Interviewer: What is the target?

Designer: It is a DUF1036 domain-containing protein from Brevibacillus laterosporus, and the sequence used may be just one domain of it. The binder is a nanobody, a single antibody domain.

Interviewer: Here are the two starting sequences, with residues numbered straight along each chain.

Target: MSIVFGNNTSRTVFACFSLFDPNCNGWNKFGWWTFEPGRRRVIKEGDTRGLRFFFYAEDAFGNVWNGDLRTTVPQVSFYMCWQDGCPPPCREIGFRQVDTDNSPVFIFDIGSAH

Starting binder: QVQLVESGGGLVQAGGTLKLSCAASGSISSLDWLAWYRQAPGKQRELVASIMANGRTYYADSVKGRFTISKDNAENTLYLRMNSLKPEDTAVYYCKAKRYRGSDYDDYWGQGTQVTVSS

Folding the sequences together gives this model.
């Protein structure tokens, strides 16, 4: 059982995620993951039914997939707890919430044609 | 509000070099995506090069290897260094920026600077 994030665009996409993480006593943040066109990657293993996650994504063409949950993240690749101080250089992003369903594998693709 | 002002355009011989500047009235470090576009007579405006907040760049195939995009946060300026210029590079060059804000974004455009490459 897993959450799978995919890039259904024709461009390379760079993304950050937030998941519930018991090691953080709350939510983590991690990124910057690179998704070539058509690439799918597992972002969470285990039972994901009825859960939520957050993502932010952007490409080099000025397209953005963002949301209202603002947070500060490092500009380089990272893994941190939500409440950790951000080691500079840092950047504000807006996370978008996604709610999972009852599927044993939840697939979420971003696309260019919506 | 961020204002963008381009400079450095002009007339240059084929094979020459120009450096375009785009001065921002606000902090360029708060901008999430910066780009140069160009528009030749009778053509649609096209993306030439872009730079993301993390420094990753994109170049159109027609300029790759000849043009370099860069930014200077201290000077609040975006640059385009254009080497090995060709008559086909003749166009008005525009600076563009985006600032991402939660679930939204702001677009900013400059007024343009003319680049003319003679044979």
């Amino acid at each position: 059982m897993s959450i799978v994030f995919g890039n259904n665009t024709s461009r390379t996409v760079f993304a950050c995620f937030s998941l519930f993480d018991p090691n953080c006593n709350g939510w983590n943040k991690f990124g910057w993951w690179t998704f070539e066109p058509g690439r799918r990657r597992v972002i969470k293993e285990g039972d994901t039914r009825g859960l939520r996650f957050f993502f932010y994504a952007e490409d080099a063409f000025g397209n953005v997939w963002n949301g209202d949950l603002r947070t500060t993240v490092p500009q380089v690749s990272f893994y941190m707890c939500w409440q950790d101080g951000c080691p500079p250089p840092c950047r504000e992003i807006g996370f978008r919430q996604v709610d999972t369903d009852n599927s044993p594998v939840f697939i979420f693709d971003i696309g260019s044609a919506h | 509000q961020v204002q963008l002002v381009e400079s450095g355009g002009g007339l240059v011989q084929a094979g020459g070099t120009l450096k375009l500047s785009c001065a921002a009235s606000g902090s360029i470090s708060s901008l999430d995506w910066l780009a140069w576009y160009r528009q030749a007579p009778g053509k649609q405006r096209e993306l030439v090069a872009s730079i993301m907040a993390n420094g990753r760049t994109y170049y159109a195939d027609s300029v790759k290897g000849r043009f370099t995009i860069s930014k200077d946060n201290a000077e609040n300026t975006l640059y385009l260094r254009m080497n090995s210029l060709k008559p086909e590079d003749t166009a008005v060059y525009y600076c563009k920026a985006k600032r991402y804000r939660g679930s939204d974004y702001d677009d900013y455009w400059g007024q343009g600077t003319q680049v003319t490459v003679s044979s």

What does the site look like, and how does the starting binder sit on it?

Designer: The target's site is mixed. It has aromatic surface at Phe14, Trp32 and Phe61, positive charge at Arg70 and Arg91, acids at Glu58, Asp59, Asp68 and Glu92, and reachable backbone from Ala60 to Gly67. In the starting model, the binder's Asp32 and Trp33 in CDR1 meet Arg91 and the Ala60–Gly62 stretch. CDR2 covers Phe14, Phe61 and Arg91, while CDR3 runs along Asn66, Gly67 and Asp68. All of this is computed, not measured: a structure prediction model judges each variant's interface, and the binding changes we discuss are read from that judgment.

Interviewer: First round, on CDR1. Relative to the parent, would histidine in place of Trp33 be expected to raise or lower binding?

Designer: Lower it, most likely, and by a lot; the parent stays. The binder's Trp33 bonds through its side chain to the backbone of the target's Ala60 and lies against Ala60, Phe61 and Gly62. With His33 the model finds no placement it trusts. Histidine is smaller and more polar, which probably suits this apolar patch less well.

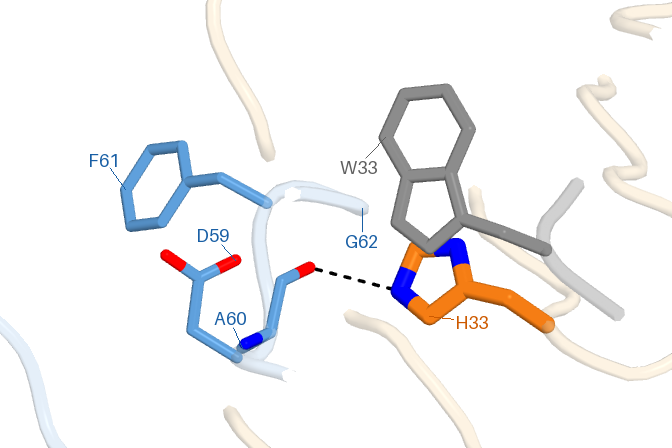
Histidine in place of the binder's Trp33 (old side chain gray, new one orange), near Asp59, Ala60, Phe61 and Gly62 of the target (blue). Dashes in these pictures mark polar contacts in a single prediction; the discussion ignores those that don't recur across predictions.

Interviewer: Next, three substitutions together: glycine in place of Ala53, valine in place of Tyr58 and tyrosine in place of Gly102. Any predicted binding benefit?

Designer: None. The set is a predicted liability, so the parent is kept. Gly53 loses the binder's contact with the target's Arg91, while Val58 still touches Phe61 and adds Ala60. Tyr102 trades a backbone bond to Asn66 for one to Gly67, and reaches Arg70, Gly94 and Glu92, bonding to the last. Those new contacts evidently don't compensate, and the round can't say which substitution hurts.

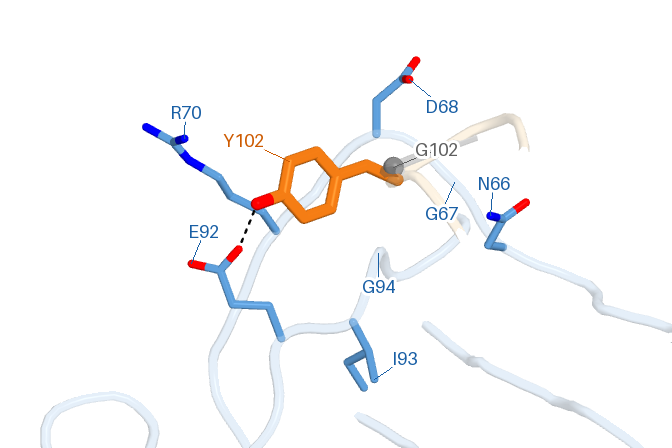
Tyrosine in place of the binder's Gly102, near Arg70, Glu92 and Gly94 of the target.

Interviewer: Now asparagine in place of Ser50, histidine in place of Tyr100 and asparagine in place of Ser103. What is their impact on predicted binding strength?

Designer: Predicted binding strength decreases sharply, and the parent stands. In the parent, Ser50 bonds to the backbone of the target's Ala60, Tyr100 rests on Val64, and Ser103 bonds to Gly67 and Asp68. None of the three replacements gets a reliable placement. Swapping tyrosine for the more polar histidine beside a valine may contribute, but the blame can't be divided.

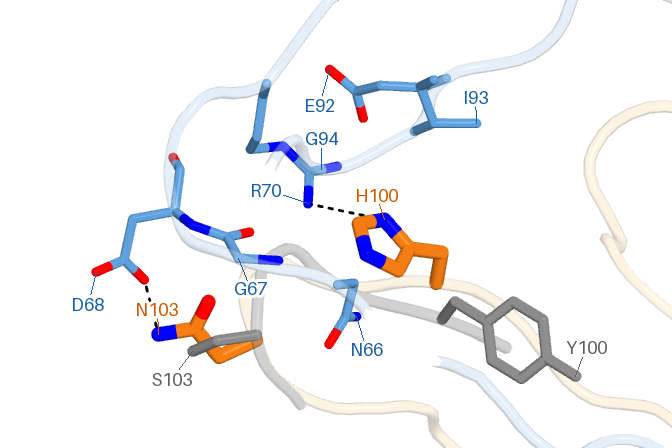
Asparagine in place of Ser103 and histidine in place of Tyr100 in the binder, near Asn66, Gly67 and Asp68 of the target.

Interviewer: Does asparagine in place of Asp32, together with proline in place of Gly102, improve predicted binding?

Designer: No, it makes predicted binding much worse, and the parent remains. Asp32 forms a salt bridge with the target's Arg91, and asparagine has no charge to keep it. Gly102 bonds through its backbone to Asn66, and proline has no backbone N–H to offer. Either loss could matter; with the new pose unreliable, the round doesn't separate them.

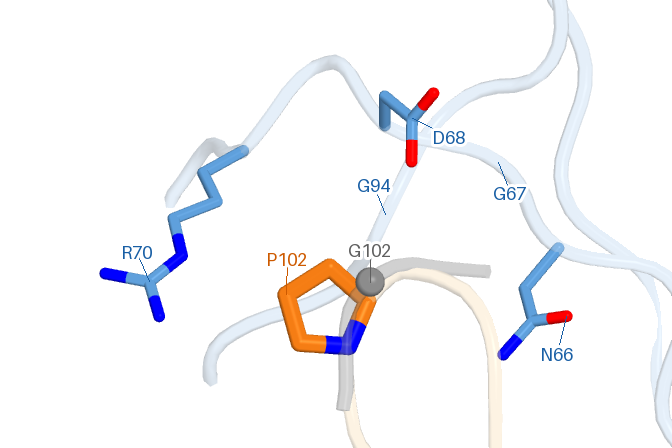
Proline in place of the binder's Gly102, near Asn66, Gly67 and Arg70 of the target.

Interviewer: A single substitution in CDR2: is threonine in place of Asn54 likely to strengthen binding?

Designer: No, it probably weakens it, so the parent is unchanged. Asn54 only grazes the target's Gln75, whereas Thr54 rests on both Trp32 and Gln75. But CDR3 shifts too: Ser103 gives up its backbone bond to Gly67 for one to Asp68, and Asp104 loses its bond to Asn66. The lost backbone bonding may outweigh the small local gain.

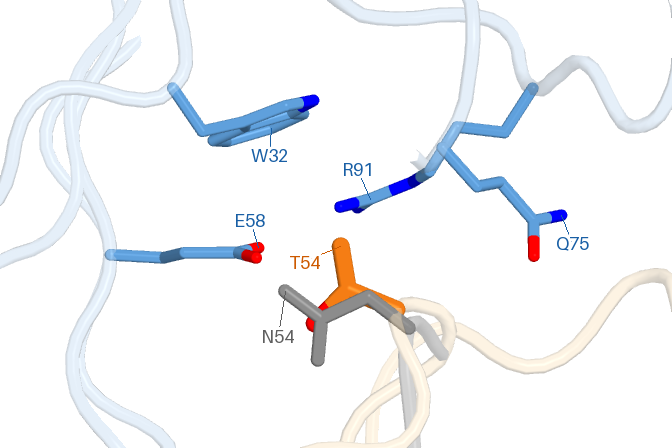
Threonine in place of the binder's Asn54, near Trp32 and Gln75 of the target.

Interviewer: Would tyrosine in place of Ala53 plus arginine in place of Ser103 be expected to raise or lower binding?

Designer: Lower it, most likely, and severely; the parent holds. That is surprising from the contacts alone. Tyr53 bonds to the target's Glu58 and Arg91, and Arg103 forms a salt bridge with Asp68. Against that, the binder's Trp33 loses its packing on Ala60 and Asp104 its bond to Asn66. Those losses may count, but the contacts don't fully explain so large a drop.

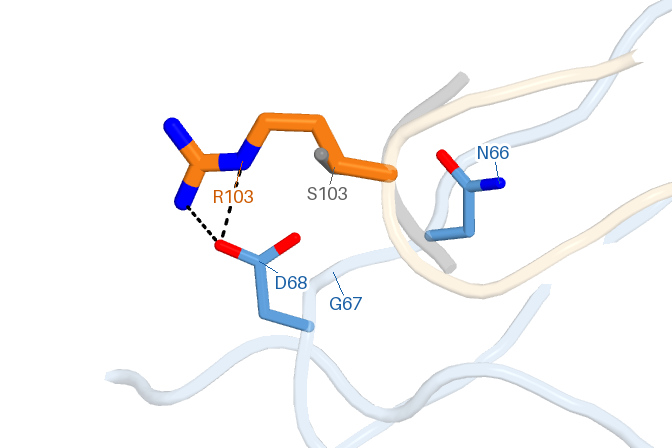
Arginine in place of the binder's Ser103, near Asn66, Gly67 and Asp68 of the target.

Interviewer: Any predicted benefit from leucine in place of Trp33, leucine in place of Arg56 and tyrosine in place of Ser103?

Designer: None; it's a heavy predicted liability, and the parent stays. Trp33 makes the contacts already described, Arg56 lies on the target's Phe14, and Ser103 holds Gly67 and Asp68. The model can't place any of the three newcomers with confidence. Leucine can't form tryptophan's side-chain hydrogen bond, which is one plausible cause among several.

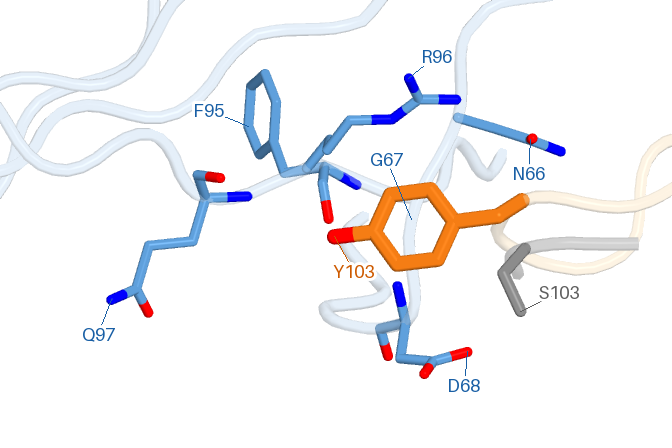
Tyrosine in place of the binder's Ser103, laid onto the earlier design's pose, near Asn66, Gly67 and Asp68 of the target.

Interviewer: What do valine in place of Tyr100 and threonine in place of Ser103 do to predicted binding strength?

Designer: It falls a long way, by prediction, and the parent is retained. Valine is apolar, like the target's Val64 that Tyr100 rests on, but it is smaller and has no aromatic ring. Threonine keeps serine's hydroxyl and adds a methyl group. No trusted pose emerges, so whether the lost ring or the added bulk matters more stays open.

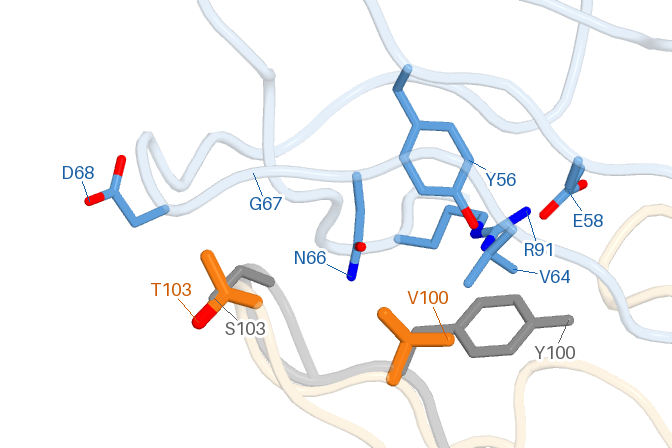
Valine in place of Tyr100 and threonine in place of Ser103 in the binder, near Val64, Gly67 and Asp68 of the target.

Interviewer: Does leucine in place of Trp33, on its own this time, improve predicted binding?

Designer: No, predicted binding gets far worse, and the parent is kept. This isolates the position: leucine is greasy enough for the target's Ala60 and Phe61, yet the pose still can't be trusted. Apolar character alone seems insufficient; tryptophan's size and its bond to the Ala60 backbone probably both count.

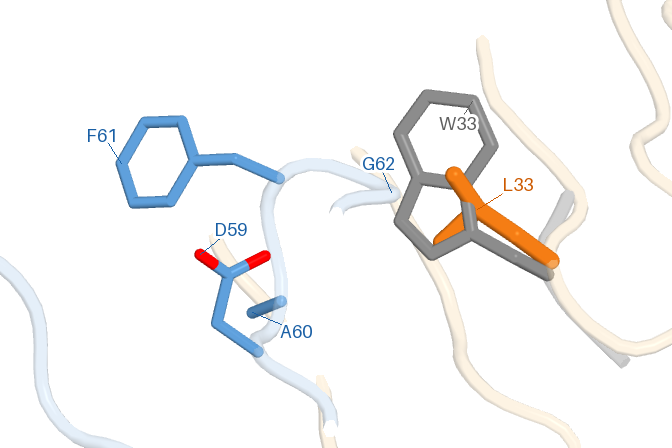
Leucine in place of the binder's Trp33, laid onto the earlier design's pose, near Ala60, Phe61 and Gly62 of the target.

Interviewer: Are leucines in place of both Ala53 and Ser103 likely to strengthen binding?

Designer: No, they probably weaken it greatly, so the parent stands. Ala53 sits against the target's Arg91, and Ser103 bonds to Gly67 and Asp68. Leucine at 103 can't offer a side-chain hydrogen bond to Asp68, a likely handicap. Without a dependable pose, the share due to Leu53 is unknown.

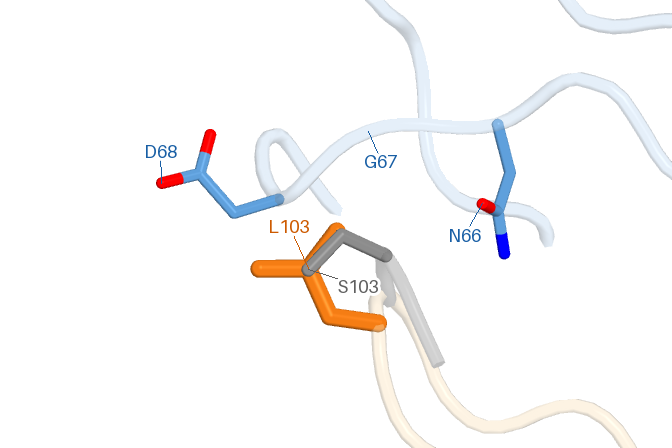
Leucine in place of the binder's Ser103, near Asn66, Gly67 and Asp68 of the target.

Interviewer: Threonine in place of Asn54 returns, now with alanine in place of Gly102. Would the pair be expected to strengthen binding or weaken it?

Designer: Strengthen it, most likely; this pair becomes the new parent. Thr54 rests on the target's Trp32 and Ala102 on Asp68. Tyr100 gains a bond to the backbone of Gly62, and Arg101 gains a backbone bond to Asn66, though Ser103 loses its contacts with Gly67. Since threonine alone is predicted to hurt, the alanine seems to matter in this pairing, perhaps by resettling CDR3.

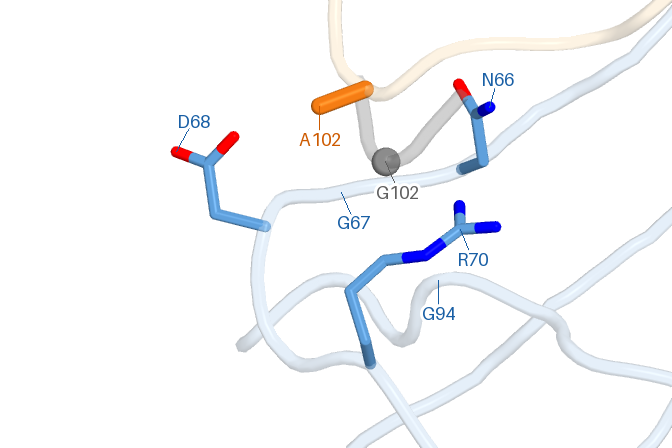
Alanine in place of the binder's Gly102, near Asn66, Asp68 and Arg70 of the target.

Interviewer: Any predicted binding benefit from valine in place of Tyr105?

Designer: Yes, a predicted benefit, and it is carried forward. Tyr105 has no steady contact with the target, and Val105 merely grazes Val64. So direct contact hardly explains the gain. An effect within the binder's own loop is possible, but the contacts don't show one.

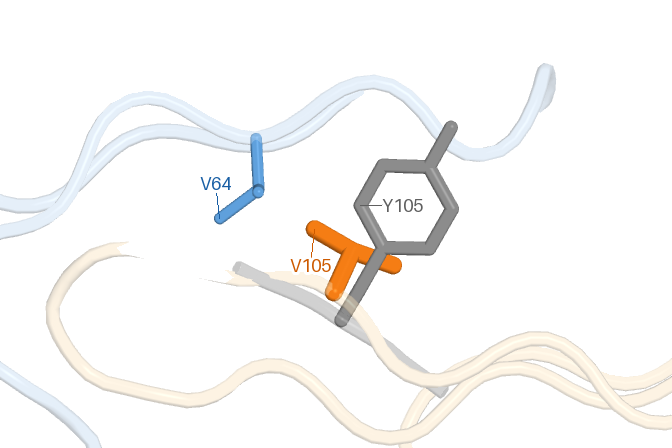
Valine in place of the binder's Tyr105, near Val64 of the target.

Interviewer: Identify the predicted impact of lysine in place of Arg56, glutamine in place of Arg101 and isoleucine in place of Ala102.

Designer: Predicted binding strength decreases, so the parent stays. Yet the listed contacts look the same: Lys56 on the target's Phe14, Gln101 bonding through its backbone to Asn66, Ile102 on Asp68. The contacts don't account for the loss, and no single substitution can be blamed.

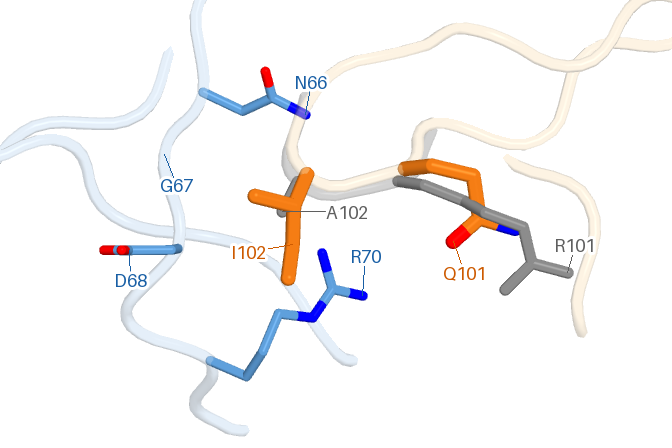
Isoleucine in place of Ala102 and glutamine in place of Arg101 in the binder, near Asn66, Asp68 and Arg70 of the target.

Interviewer: Do arginine in place of Tyr58 and phenylalanine in place of Tyr100 improve predicted binding?

Designer: No, they make it much worse by prediction, and the parent is unchanged. Tyr58 lies on the target's Phe61, and Tyr100 on Gly62 and Val64. Phenylalanine keeps the ring and loses only a hydroxyl, while arginine puts a charge where an aromatic was. The second looks the more drastic change, but they aren't tested apart and the pose is unreliable.

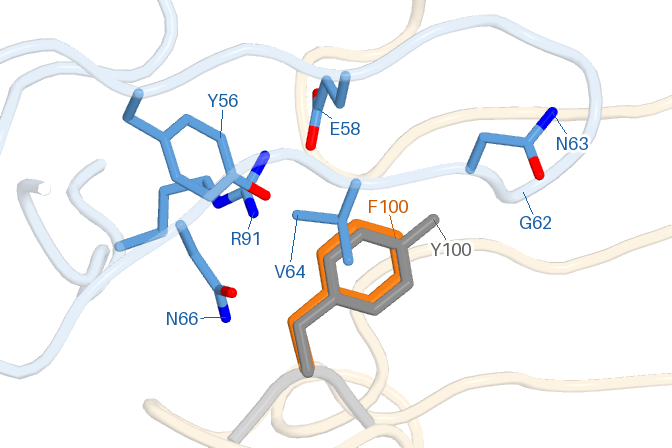
Phenylalanine in place of the binder's Tyr100, near Gly62, Val64 and Asn66 of the target.

Interviewer: Are phenylalanine in place of Thr54, aspartate in place of Arg101 and glycine in place of Ala102 likely to strengthen binding?

Designer: Yes, likely, and the trio becomes the parent. Phe54 spreads over the target's Trp32, Pro74, Gln75, Cys90 and Arg91, and adds a backbone bond to Gln75. Asp101 forms a salt bridge with Arg70, despite lying near the like-charged Glu92. Gly102 restores the original residue and its backbone bond to Asn66, and Ser103 regains Gly67 and Asp68. Broader aromatic contact and opposite charges plausibly help, but the credit is shared.

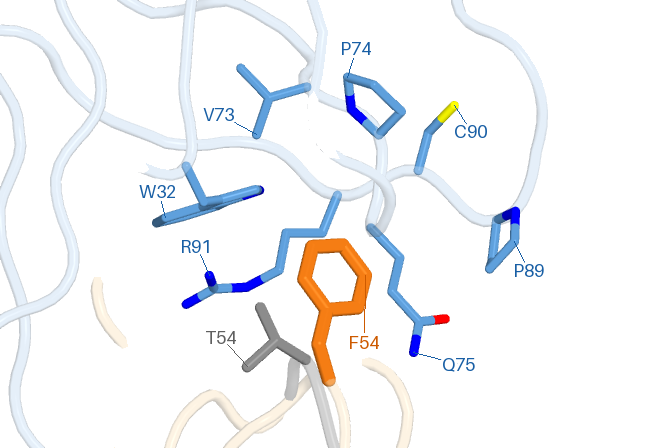
Phenylalanine in place of the binder's Thr54, near Trp32, Pro74, Gln75 and Arg91 of the target.

Interviewer: On that parent, would leucine in place of Trp33 with threonine in place of Ser103 be expected to raise or lower binding?

Designer: The prediction is that it lowers it, by a wide margin; the parent holds. No trusted pose replaces Trp33's contacts with the target's Ala60, Phe61 and Gly62, or Ser103's with Gly67 and Asp68. Leucine at 33 alone is already predicted to be very damaging in an earlier parent, so it may suffice here; threonine's part is unclear.

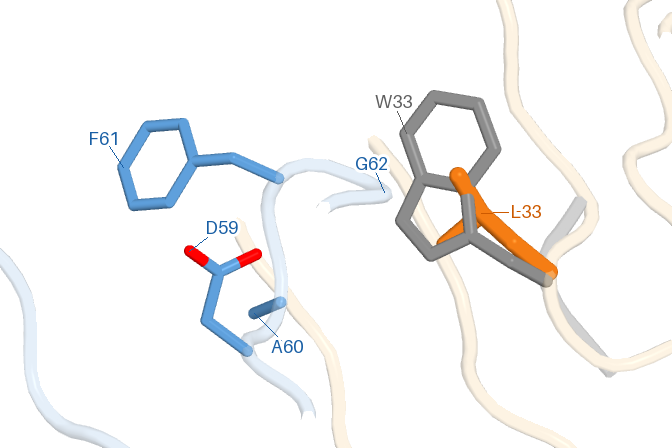
Leucine in place of the binder's Trp33, laid onto the earlier design's pose, near Ala60, Phe61 and Gly62 of the target.

Interviewer: And histidine in place of Phe54: any predicted benefit?

Designer: None; it's a large predicted liability, and the parent stays. His54 still touches the target's Trp32 and Gln75, and gains Phe14 and a bond to Glu58. It loses Pro74, Cys90, Arg91 and the backbone bond to Gln75, while Ser103 and Asp104 lose CDR3 contacts. Histidine's smaller, more polar ring probably covers this surface less well.

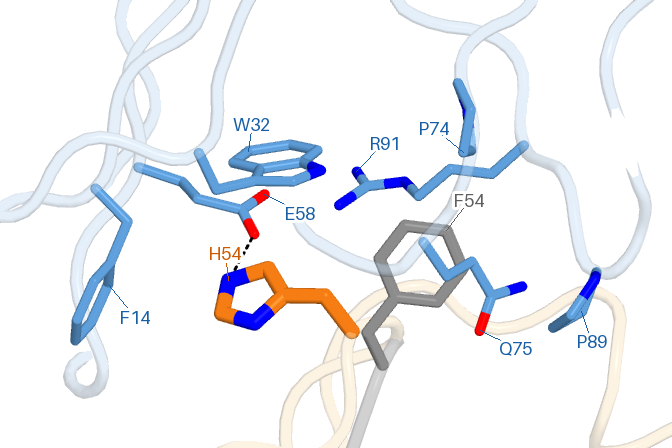
Histidine in place of the binder's Phe54, near Trp32, Glu58, Pro74 and Gln75 of the target.

Interviewer: So where does the design end up?

Designer: The best design is the parent from the Phe54, Asp101 and Gly102 round, which also carries Val105. It is predicted to bind far better than the start, with a confident modelled interface. Whether it truly binds is unknown.

Final binder: QVQLVESGGGLVQAGGTLKLSCAASGSISSLDWLAWYRQAPGKQRELVASIMAFGRTYYADSVKGRFTISKDNAENTLYLRMNSLKPEDTAVYYCKAKRYDGSDVDDYWGQGTQVTVSS

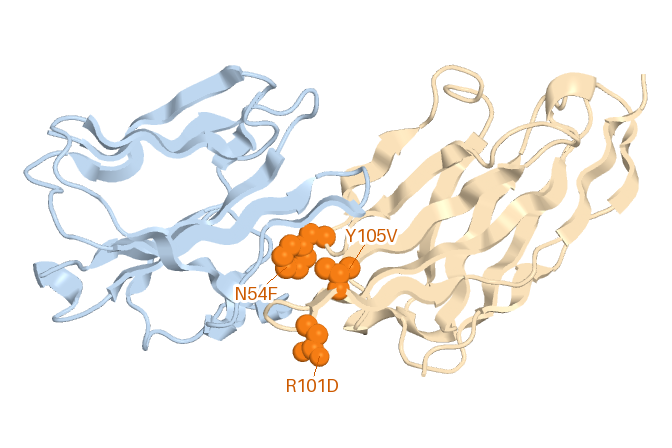
The whole final complex, target pale blue and binder pale orange, with the side chains that differ from the start as orange spheres.

Interviewer: What does this target want from a binder?

Designer: The predictions favor a large aromatic that can also hydrogen bond at binder position 33, against the target's Ala60, Phe61 and Gly62. Tryptophan fits; histidine and leucine are each predicted to fail alone. At 54 they favor phenylalanine over histidine, across Trp32, Pro74 and Arg91. Threonine there is predicted to hurt alone but appears in a better pair with Ala102, so context matters.

In CDR3, a small serine at 103 is the safest choice beside Gly67 and Asp68. Every round that replaces it is predicted to fare far worse, though always with other substitutions. Tyrosine at 100, on Val64, has the same record and the same caveat. At 102, glycine is in the best design and alanine in an improved one, while tyrosine, proline and isoleucine appear only in losing sets. Small looks preferable there.

For charge, an acid at 101 can pair with the target's Arg70, and one at 32 with Arg91, though neither is tested alone. Valine at 105 is predicted to help on its own, for reasons the contacts leave open. Above all, avoid shrinking the aromatic at 33, and don't assume that extra contacts mean better predicted binding: Tyr53 with Arg103 gains several and is still predicted to be far worse.